Designing a minibinder against an acyl carrier protein

The target is an acyl carrier protein from Actinomycetes, one of a family of small proteins that hold growing acyl chains during biosynthesis.

Target sequence: MSTTETVASTIKAHILAEFLPGTPSEELDNSYDLIDNGVVDSLGLLRLISWVEQRFHVPLDEVELSPDDFRSIDAIGHFVEASTRS

Starting binder, 92 residues: SNEFLKIFIDAAIELLQFLAEKGNDEAKELEDEFKELLEKFPDDEDAFFELFSWFLEKLEDVIDVEFEDDDEAFDFSRQKKLFKRFQKLEDQ

Predicted starting complex, target first:
Amino acid sequence: MSTTETVASTIKAHILAEFLPGTPSEELDNSYDLIDNGVVDSLGLLRLISWVEQRFHVPLDEVELSPDDFRSIDAIGHFVEASTRS
Amino acid sequence: SNEFLKIFIDAAIELLQFLAEKGNDEAKELEDEFKELLEKFPDDEDAFFELFSWFLEKLEDVIDVEFEDDDEAFDFSRQKKLFKRFQKLEDQ
Repeated sequence: MSTTETVASTIKAHILAEFLPGTPSEELDNSYDLIDNGVVDSLGLLRLISWVEQRFHVPLDEVELSPDDFRSIDAIGHFVEASTRS
Repeated sequence: SNEFLKIFIDAAIELLQFLAEKGNDEAKELEDEFKELLEKFPDDEDAFFELFSWFLEKLEDVIDVEFEDDDEAFDFSRQKKLFKRFQKLEDQ
């Protein structure tokens, strides 16, 4: 069972809708660097962190947080899985 | 490292520019004031955290108009929590 796939598809849909409107999902690789390629700027990163916390109930006060955790869809998915495991 | 501090600085400026483009004169004035203060304190992390704490209080006053529109992109209380988390880590 792949919970990472479900989380990743949710994240991808959000990124496409918020940051890349009009881009087909097959044109965005889950490993694509969102920060270096300018898809997510500094305000966008803070908004993305806030959305991830709300959408997936990540306990941000209790987890180690780095900008690199949000660099790609795969990175965000791994961060969510690690942060919500019990 | 100052990676998140740079991100908070850039994000604050972007938000104020967005609000100023919507006609918020207080956001324009705060942007100018914040940039002037940054020029005076570029390399002191402790002074920056105090400056940014002050700045977040001023932002809250400016954002009240936009916050009433149920805009999740501007959920200021969550941004304050994130900043306070970094402030706590430095106090260790």

The site runs from target Asp41 to Pro67. It takes in a helical stretch bearing Ser42, Leu43, Leu46, Arg47 and Glu53, then Leu60, Asp61 and the loop leading to Pro67. Every structure and effect on binding here is a computer prediction, and none has been measured.

Each design adds substitutions to the best binder so far, the current lead. We begin with the starting sequence, which has no reliably predicted position on the target.

1. Computed for Phe4Met + Ile7Val: tighter binding to the target. A defined complex appears, with both positions in the binder's first helix. Met4 lies against target Leu65, Ser66 and Pro67, and Val7 against target Ser42, Leu45 and Leu46. Flexible methionine and compact valine may fit where bulkier residues do not, though their contributions cannot be separated. This becomes the current lead.

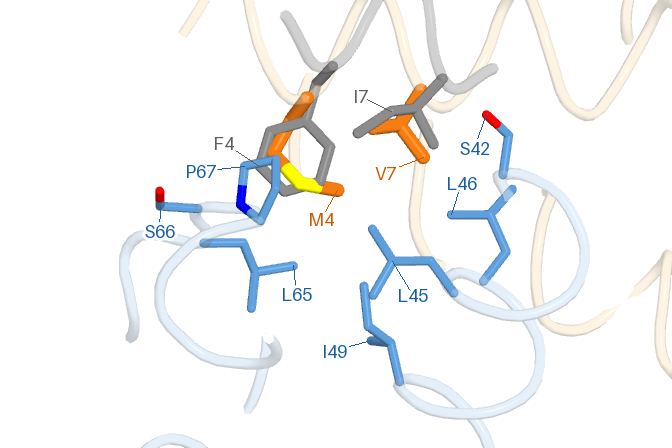
Phe4Met and Ile7Val near target Ser42, Leu46, Leu65 and Pro67, with old side chains gray, new ones orange and target residues blue. These views use one predicted model apiece and draw its polar contacts as dashes; the text follows the consensus of the predictions, so the two can differ.

2. The Phe8Met + Ala11Met variant is predicted to bind the target far worse. In the lead's first helix, Phe8 rests on target Leu46 and Ala11 sits against target Ser42, Leu43 and Leu46. The variant has no dependable placement. Methionine may be too long for alanine's space, or the aromatic ring may be missed.

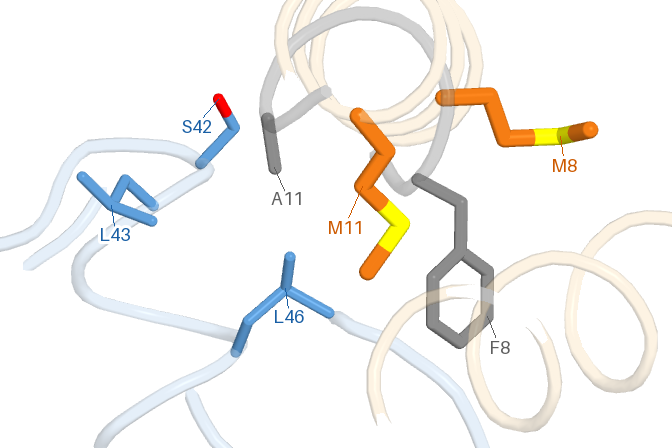
Ala11Met and Phe8Met with target Ser42, Leu43 and Leu46.

3. Swapped into the current lead, Ala11Tyr + Gln79Asp + Leu82Arg severely impairs predicted binding. No convincing complex forms. Tyrosine adds a large ring at the close-fitting position 11. In the binder's fourth helix, charges replace Gln79 and Leu82, which touched target Leu46 and Ile49. Both crowding and charge against nonpolar surface are plausible causes.

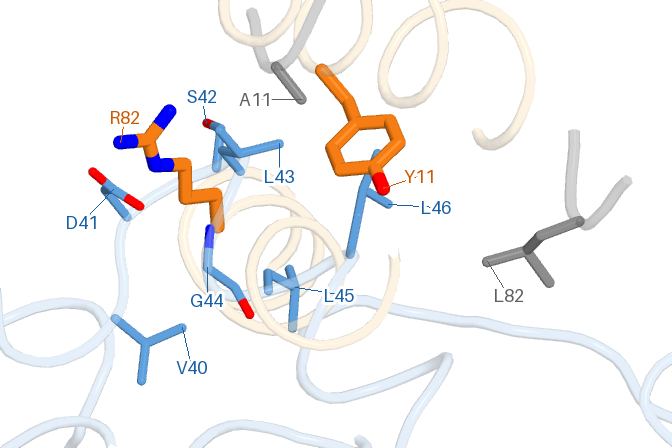
Leu82Arg and Ala11Tyr, overlaid on the earlier design's pose, with target Ser42, Leu43 and Leu46.

4. If Trp54Lys + Leu89Lys is made, the binder is expected to bind the target better. Near the end of the fourth helix, Leu89 leaned on target Asp61, whereas Lys89 hydrogen-bonds to the backbone of target Leu60 and Val63. An amine suits exposed carbonyl oxygens, which may explain the gain. Position 54, in the third helix, stays off the interface. Both substitutions carry forward.

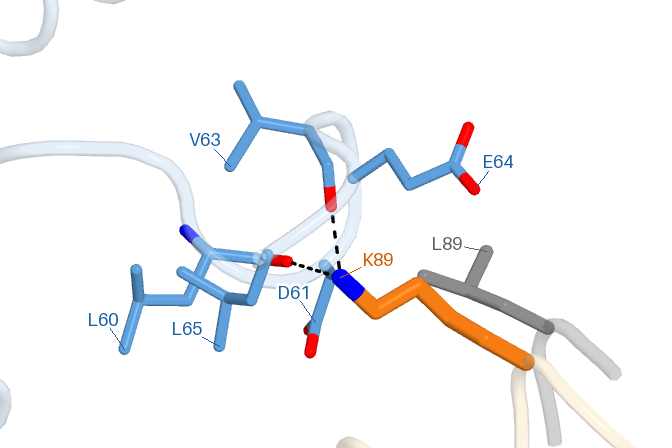
Leu89Lys with target Leu60, Asp61 and Val63.

5. Against the target, Asp69Ala + Asp71Glu + Arg78Ile makes for an essentially unchanged binder in the prediction. Fourth-helix Arg78 hydrogen-bonded to target Gln54, while Ile78 touches target Ser50. Binder Glu14 picks up target Leu43, and binder Arg85 leaves target Asp61. These trades may cancel, and positions 69 and 71 make no lasting contact. Design 4 remains the lead.

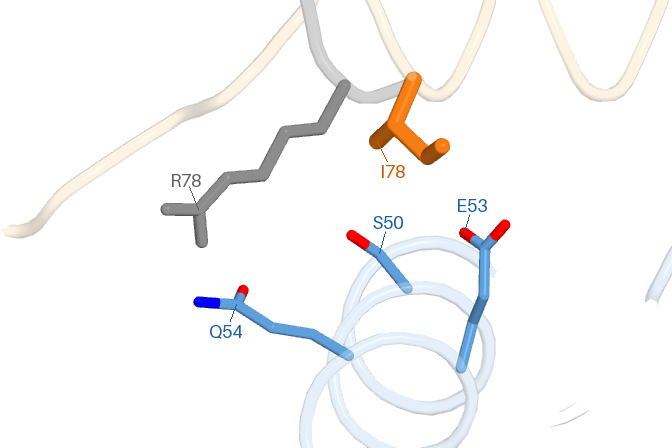
Arg78Ile with target Ser50, Glu53 and Gln54.

6. For the Glu3Val + Met4Gln + Phe8Trp variant, predicted affinity falls sharply. Valine removes a charge that lay near target Asp68, which ought to help, yet the complex becomes uncertain. Polar glutamine may be a poor substitute for Met4 against target Leu65 and Pro67, and tryptophan may crowd target Leu46.

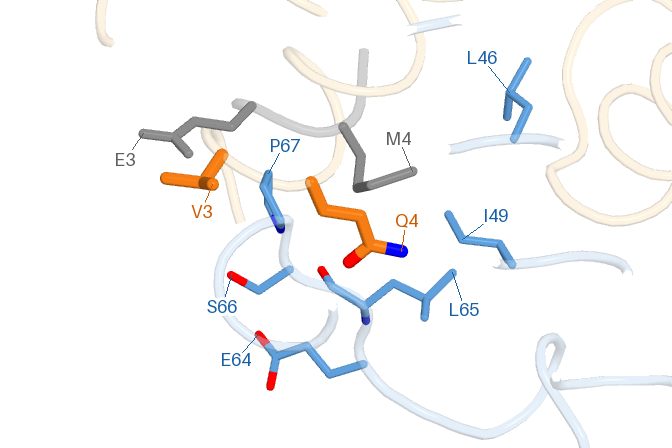
Met4Gln and Glu3Val with target Leu65, Ser66 and Pro67.

7. Computed for Ala73Ser + Lys89Arg: about the same binding. Arg89 keeps the hydrogen bond to the backbone of target Val63, gives up the one to Leu60, and lies against target Val63 and Glu64. Either positive side chain seems to serve. Position 73, in the fourth helix, has no stable contact, and the lead stands.

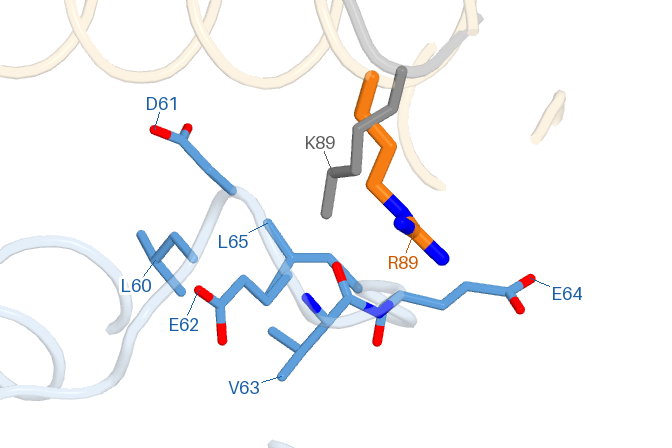
Lys89Arg with target Leu60, Val63 and Glu64.

8. The Glu3Met + Asp10Met + Lys89Glu variant binds worse in the model. Met3 still touches target Pro67, and position 10 only grazes target Ser42 before and after. Glu89, however, loses hold of the target, probably because a carboxylate cannot donate hydrogen bonds to carbonyls. Binder Arg85 takes over the bond to target Val63, but binder Val7 leaves target Leu46 and binder Arg78 leaves target Gln54.

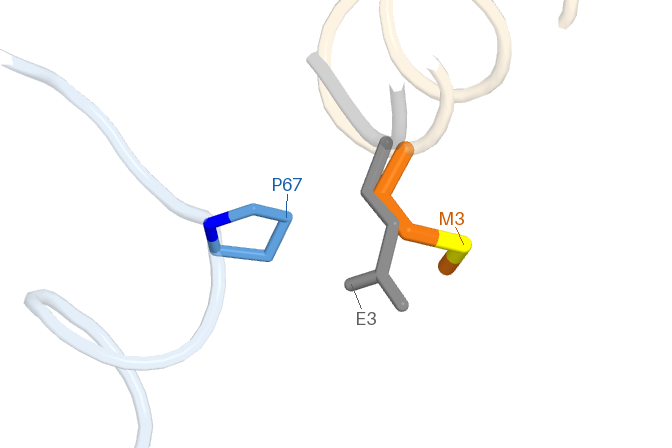
Glu3Met beside target Pro67.

9. Introduced into the current lead, Val7Met + Asp10Gln + Phe74Ile greatly weakens modelled binding. The binder no longer settles in a clear position. Val7 was nestled among target Ser42, Leu45 and Leu46, where methionine may be too long. Replacing fourth-helix Phe74 also removes a ring from target Leu43, so the cause is uncertain.

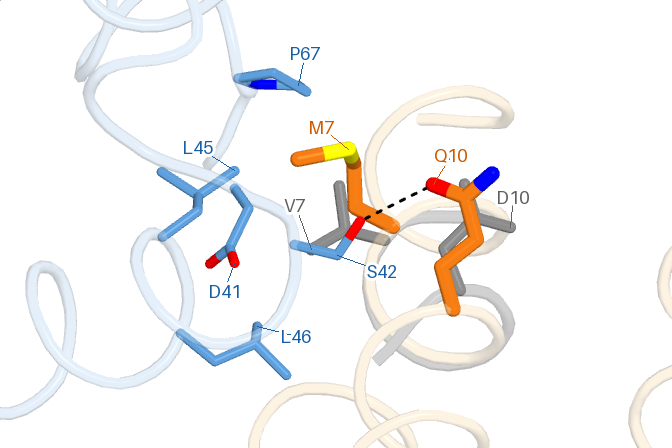
Val7Met and Asp10Gln with target Ser42, Leu45 and Leu46.

10. With Val7Gln + Arg78Leu + Lys89Phe, the binder is expected to bind far worse. Its placement is again unreliable. Glutamine brings a longer, polar group to target Leu45 and Leu46, while neither new residue at 78 or 89 can make its predecessor's side-chain hydrogen bonds. Design 5 tolerated losing Arg78, so suspicion falls more on the other positions.

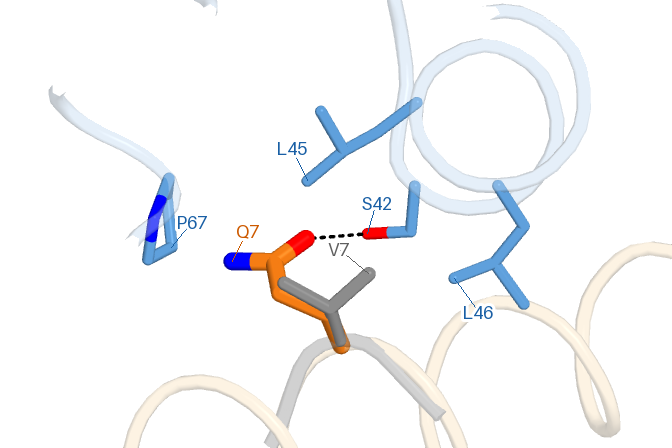
Val7Gln with target Ser42, Leu45, Leu46 and Pro67.

11. Ala11His + Leu82Ile makes for a much poorer predicted binder. No well-defined complex remains. Isoleucine keeps the nonpolar character of Leu82, which met target Leu46 and Ile49, though it branches differently. Histidine is the more drastic change, and as in designs 2 and 3, a larger residue 11 may not fit against target Ser42 and Leu43.

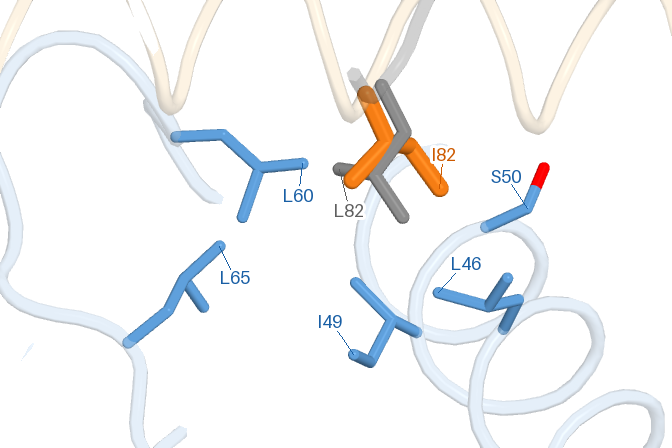
Leu82Ile with target Leu46, Ile49 and Ser50.

12. For Asp10Lys + Phe48Met + Arg78Ile, computed affinity rises. Ile78 gives up arginine's bond to target Gln54 and lies across target Leu46, Arg47 and Ser50. Binder Asp75 gains a salt bridge to target Arg47 and joins binder Gln79 on target Leu43, while binder Glu14 and Phe74 lose contacts. Lys10 still only brushes target Ser42, and third-helix position 48 is off the interface. Arg78Ile also appeared in the neutral design 5, so its effect seems to depend on its company. This is the new lead.

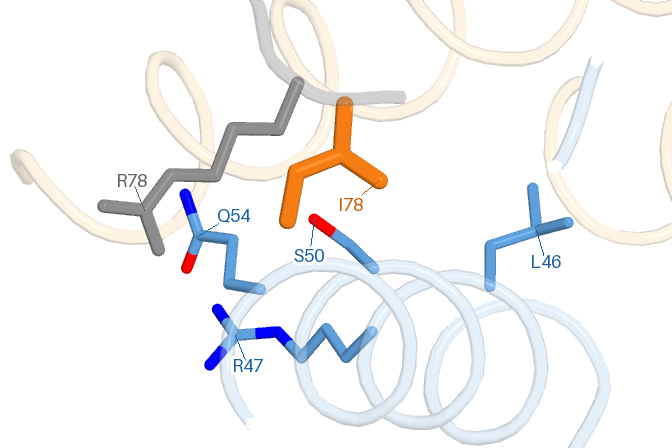
Arg78Ile with target Leu46, Arg47, Ser50 and Gln54.

13. Computed for Glu45Pro + Leu82Ser: weaker binding. Leu82 covered target Leu46 and Ile49, but serine scarcely reaches Leu46. Binder Met4 also loses target Ile49 and binder Lys81 its bond to target Ser50, although binder Glu14 and Arg85 gain contacts. Position 45 has no steady contact, but proline could disturb the binder's third helix. Either substitution might be responsible.

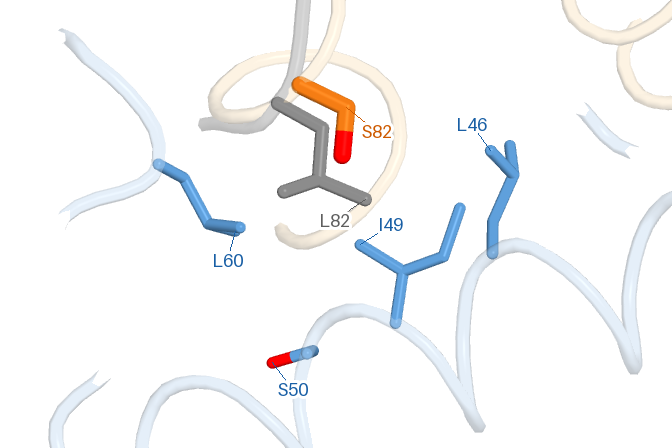
Leu82Ser with target Leu46 and Ile49.

14. The Lys10Arg + Ala11Lys + Lys89Glu variant is predicted to bind far worse. The model cannot place it with confidence. Arginine is a mild change at the rim, but the other substitutions repeat earlier suspects: bulk against target Ser42 and Leu43, and an acid where lysine bonded to the backbone of target Val63.

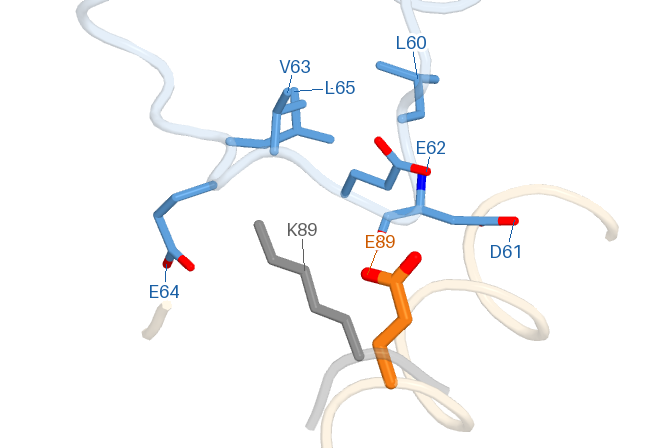
Lys89Glu, overlaid on the earlier design's pose, with target Leu60, Asp61 and Val63.

15. Added to the current lead, Phe49Met + Gln79Ile + Lys88Arg boosts predicted binding. Lys88 had no steady partner, but Arg88 forms a salt bridge with target Asp61, as does binder Arg85. Ile79 touches target Leu43, where glutamine touched both Leu43 and Leu46, and third-helix position 49 stays clear of the target. Charge pairing and a better nonpolar match may both contribute. The substitutions are all kept.

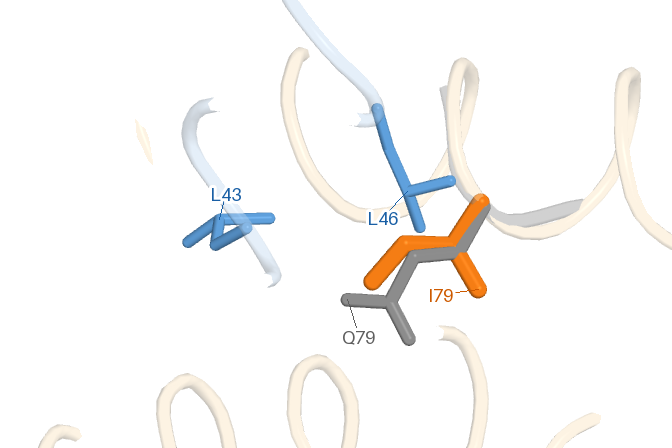
Gln79Ile with target Leu43 and Leu46.

16. If Phe8Ile + Leu37Val + Asp70Glu is made, the binder is expected to bind worse. Ile8 still meets target Leu46, and positions 37 and 70 lie off the interface. Further away, binder Arg85 trades its salt bridges with target Glu53 and Asp61 for backbone hydrogen bonds, and binder Lys89 loses its bond to target Val63. That rearrangement may be the cost, though its trigger is unclear.

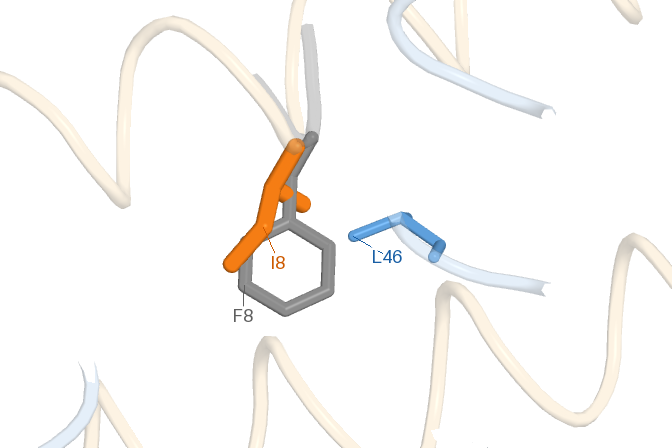
Phe8Ile beside target Leu46.

17. Against the target, Leu30Ile + Asp46Lys + Asp71Glu + Leu82Ser makes for a better predicted binder. The first three positions have no lasting contact, and Ser82 again gives up most of leucine's packing on target Leu46 and Ile49. Binder Glu14 gains target Ser42, while binder Ala11 and Ile78 lose target Leu46 and Ser50, respectively. The contacts do not explain the gain, but they suggest that Leu82 is dispensable and make the proline the likelier problem in design 13. This becomes the lead.

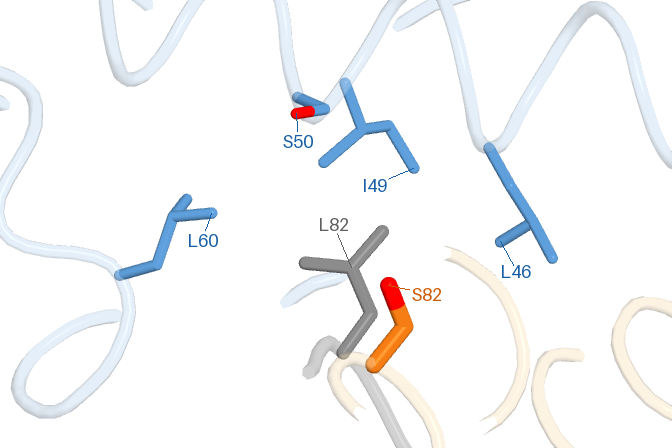
Leu82Ser with target Leu46, Ile49 and Ser50.

18. For Glu14Asp + Asp75Lys + Ile78Phe, modelled affinity falls. First-helix Glu14 hydrogen-bonded to the backbone of target Ser42 and Leu43. The shorter aspartate loses those bonds yet stays near the negative charge of target Asp41. Lys75 cannot keep the salt bridge to target Arg47, and binder Arg85 slips off target Leu60 and Asp61. Phe78 adds a contact with target Ser50, apparently too little to compensate.

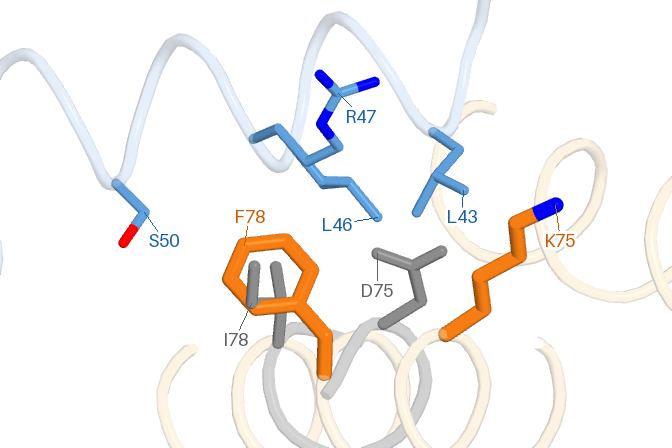
Ile78Phe and Asp75Lys with target Leu43, Leu46, Arg47 and Ser50.

19. Computed for Ala11Phe + Ile79Val + Arg85His: far weaker binding. No trustworthy complex emerges. Phenylalanine enlarges position 11, and valine shortens the side chain on target Leu43 and Leu46. Histidine, shorter and mostly neutral, is unlikely to preserve Arg85's salt bridge with target Glu53. All could contribute.

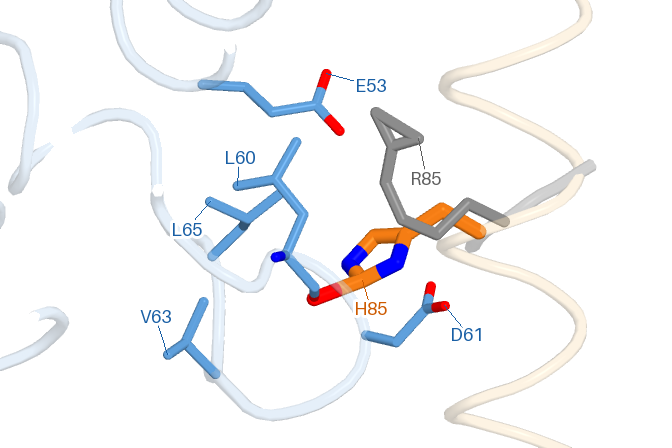
Arg85His with target Glu53, Leu60 and Asp61.

Design 17 is the best overall, with a confidently modelled interface and far better predicted binding than the start.

Final sequence: SNEMLKVFIKAAIELLQFLAEKGNDEAKEIEDEFKELLEKFPDDEKAMMELFSKFLEKLEDVIDVEFEDDEEAFDFSIIKKSFKRFQRKEDQ

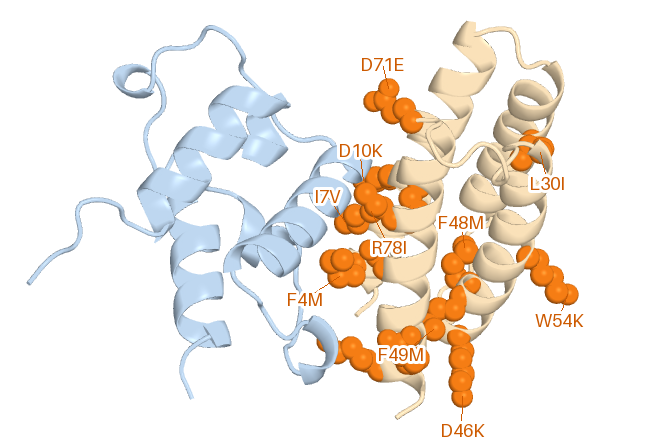
The final complex, with the target pale blue, the binder pale orange and side chains that differ from the start as orange spheres.

What does this target want? Since substitutions always came in groups, the preferences are inferred. The predictions favor a close, mostly nonpolar fit from the binder's first helix: Met4 on target Leu65 to Pro67, compact Val7 on target Leu45 and Leu46, Phe8 on target Leu46, and tiny Ala11 against target Ser42 and Leu43. From the fourth helix, they favor Ile78 and Ile79 over the target's Leu43 and Leu46, while position 82 can be small.

Around this core, they favor matched polar partners. Binder Glu14 has the length to reach the backbone of target Ser42 and Leu43, and binder Asp75 pairs with target Arg47. Positive side chains at binder positions 85, 88 and 89 meet target Glu53, Asp61 and the backbone of Leu60 and Val63.

The clearest thing to avoid is bulk at binder position 11, since every design that enlarged it is predicted to bind far worse. The predictions also disfavor longer side chains at 7, glutamine at 4, replacing Phe8, losing the positive charge at 85 or 89, reversing the charge at 75, and proline within a helix.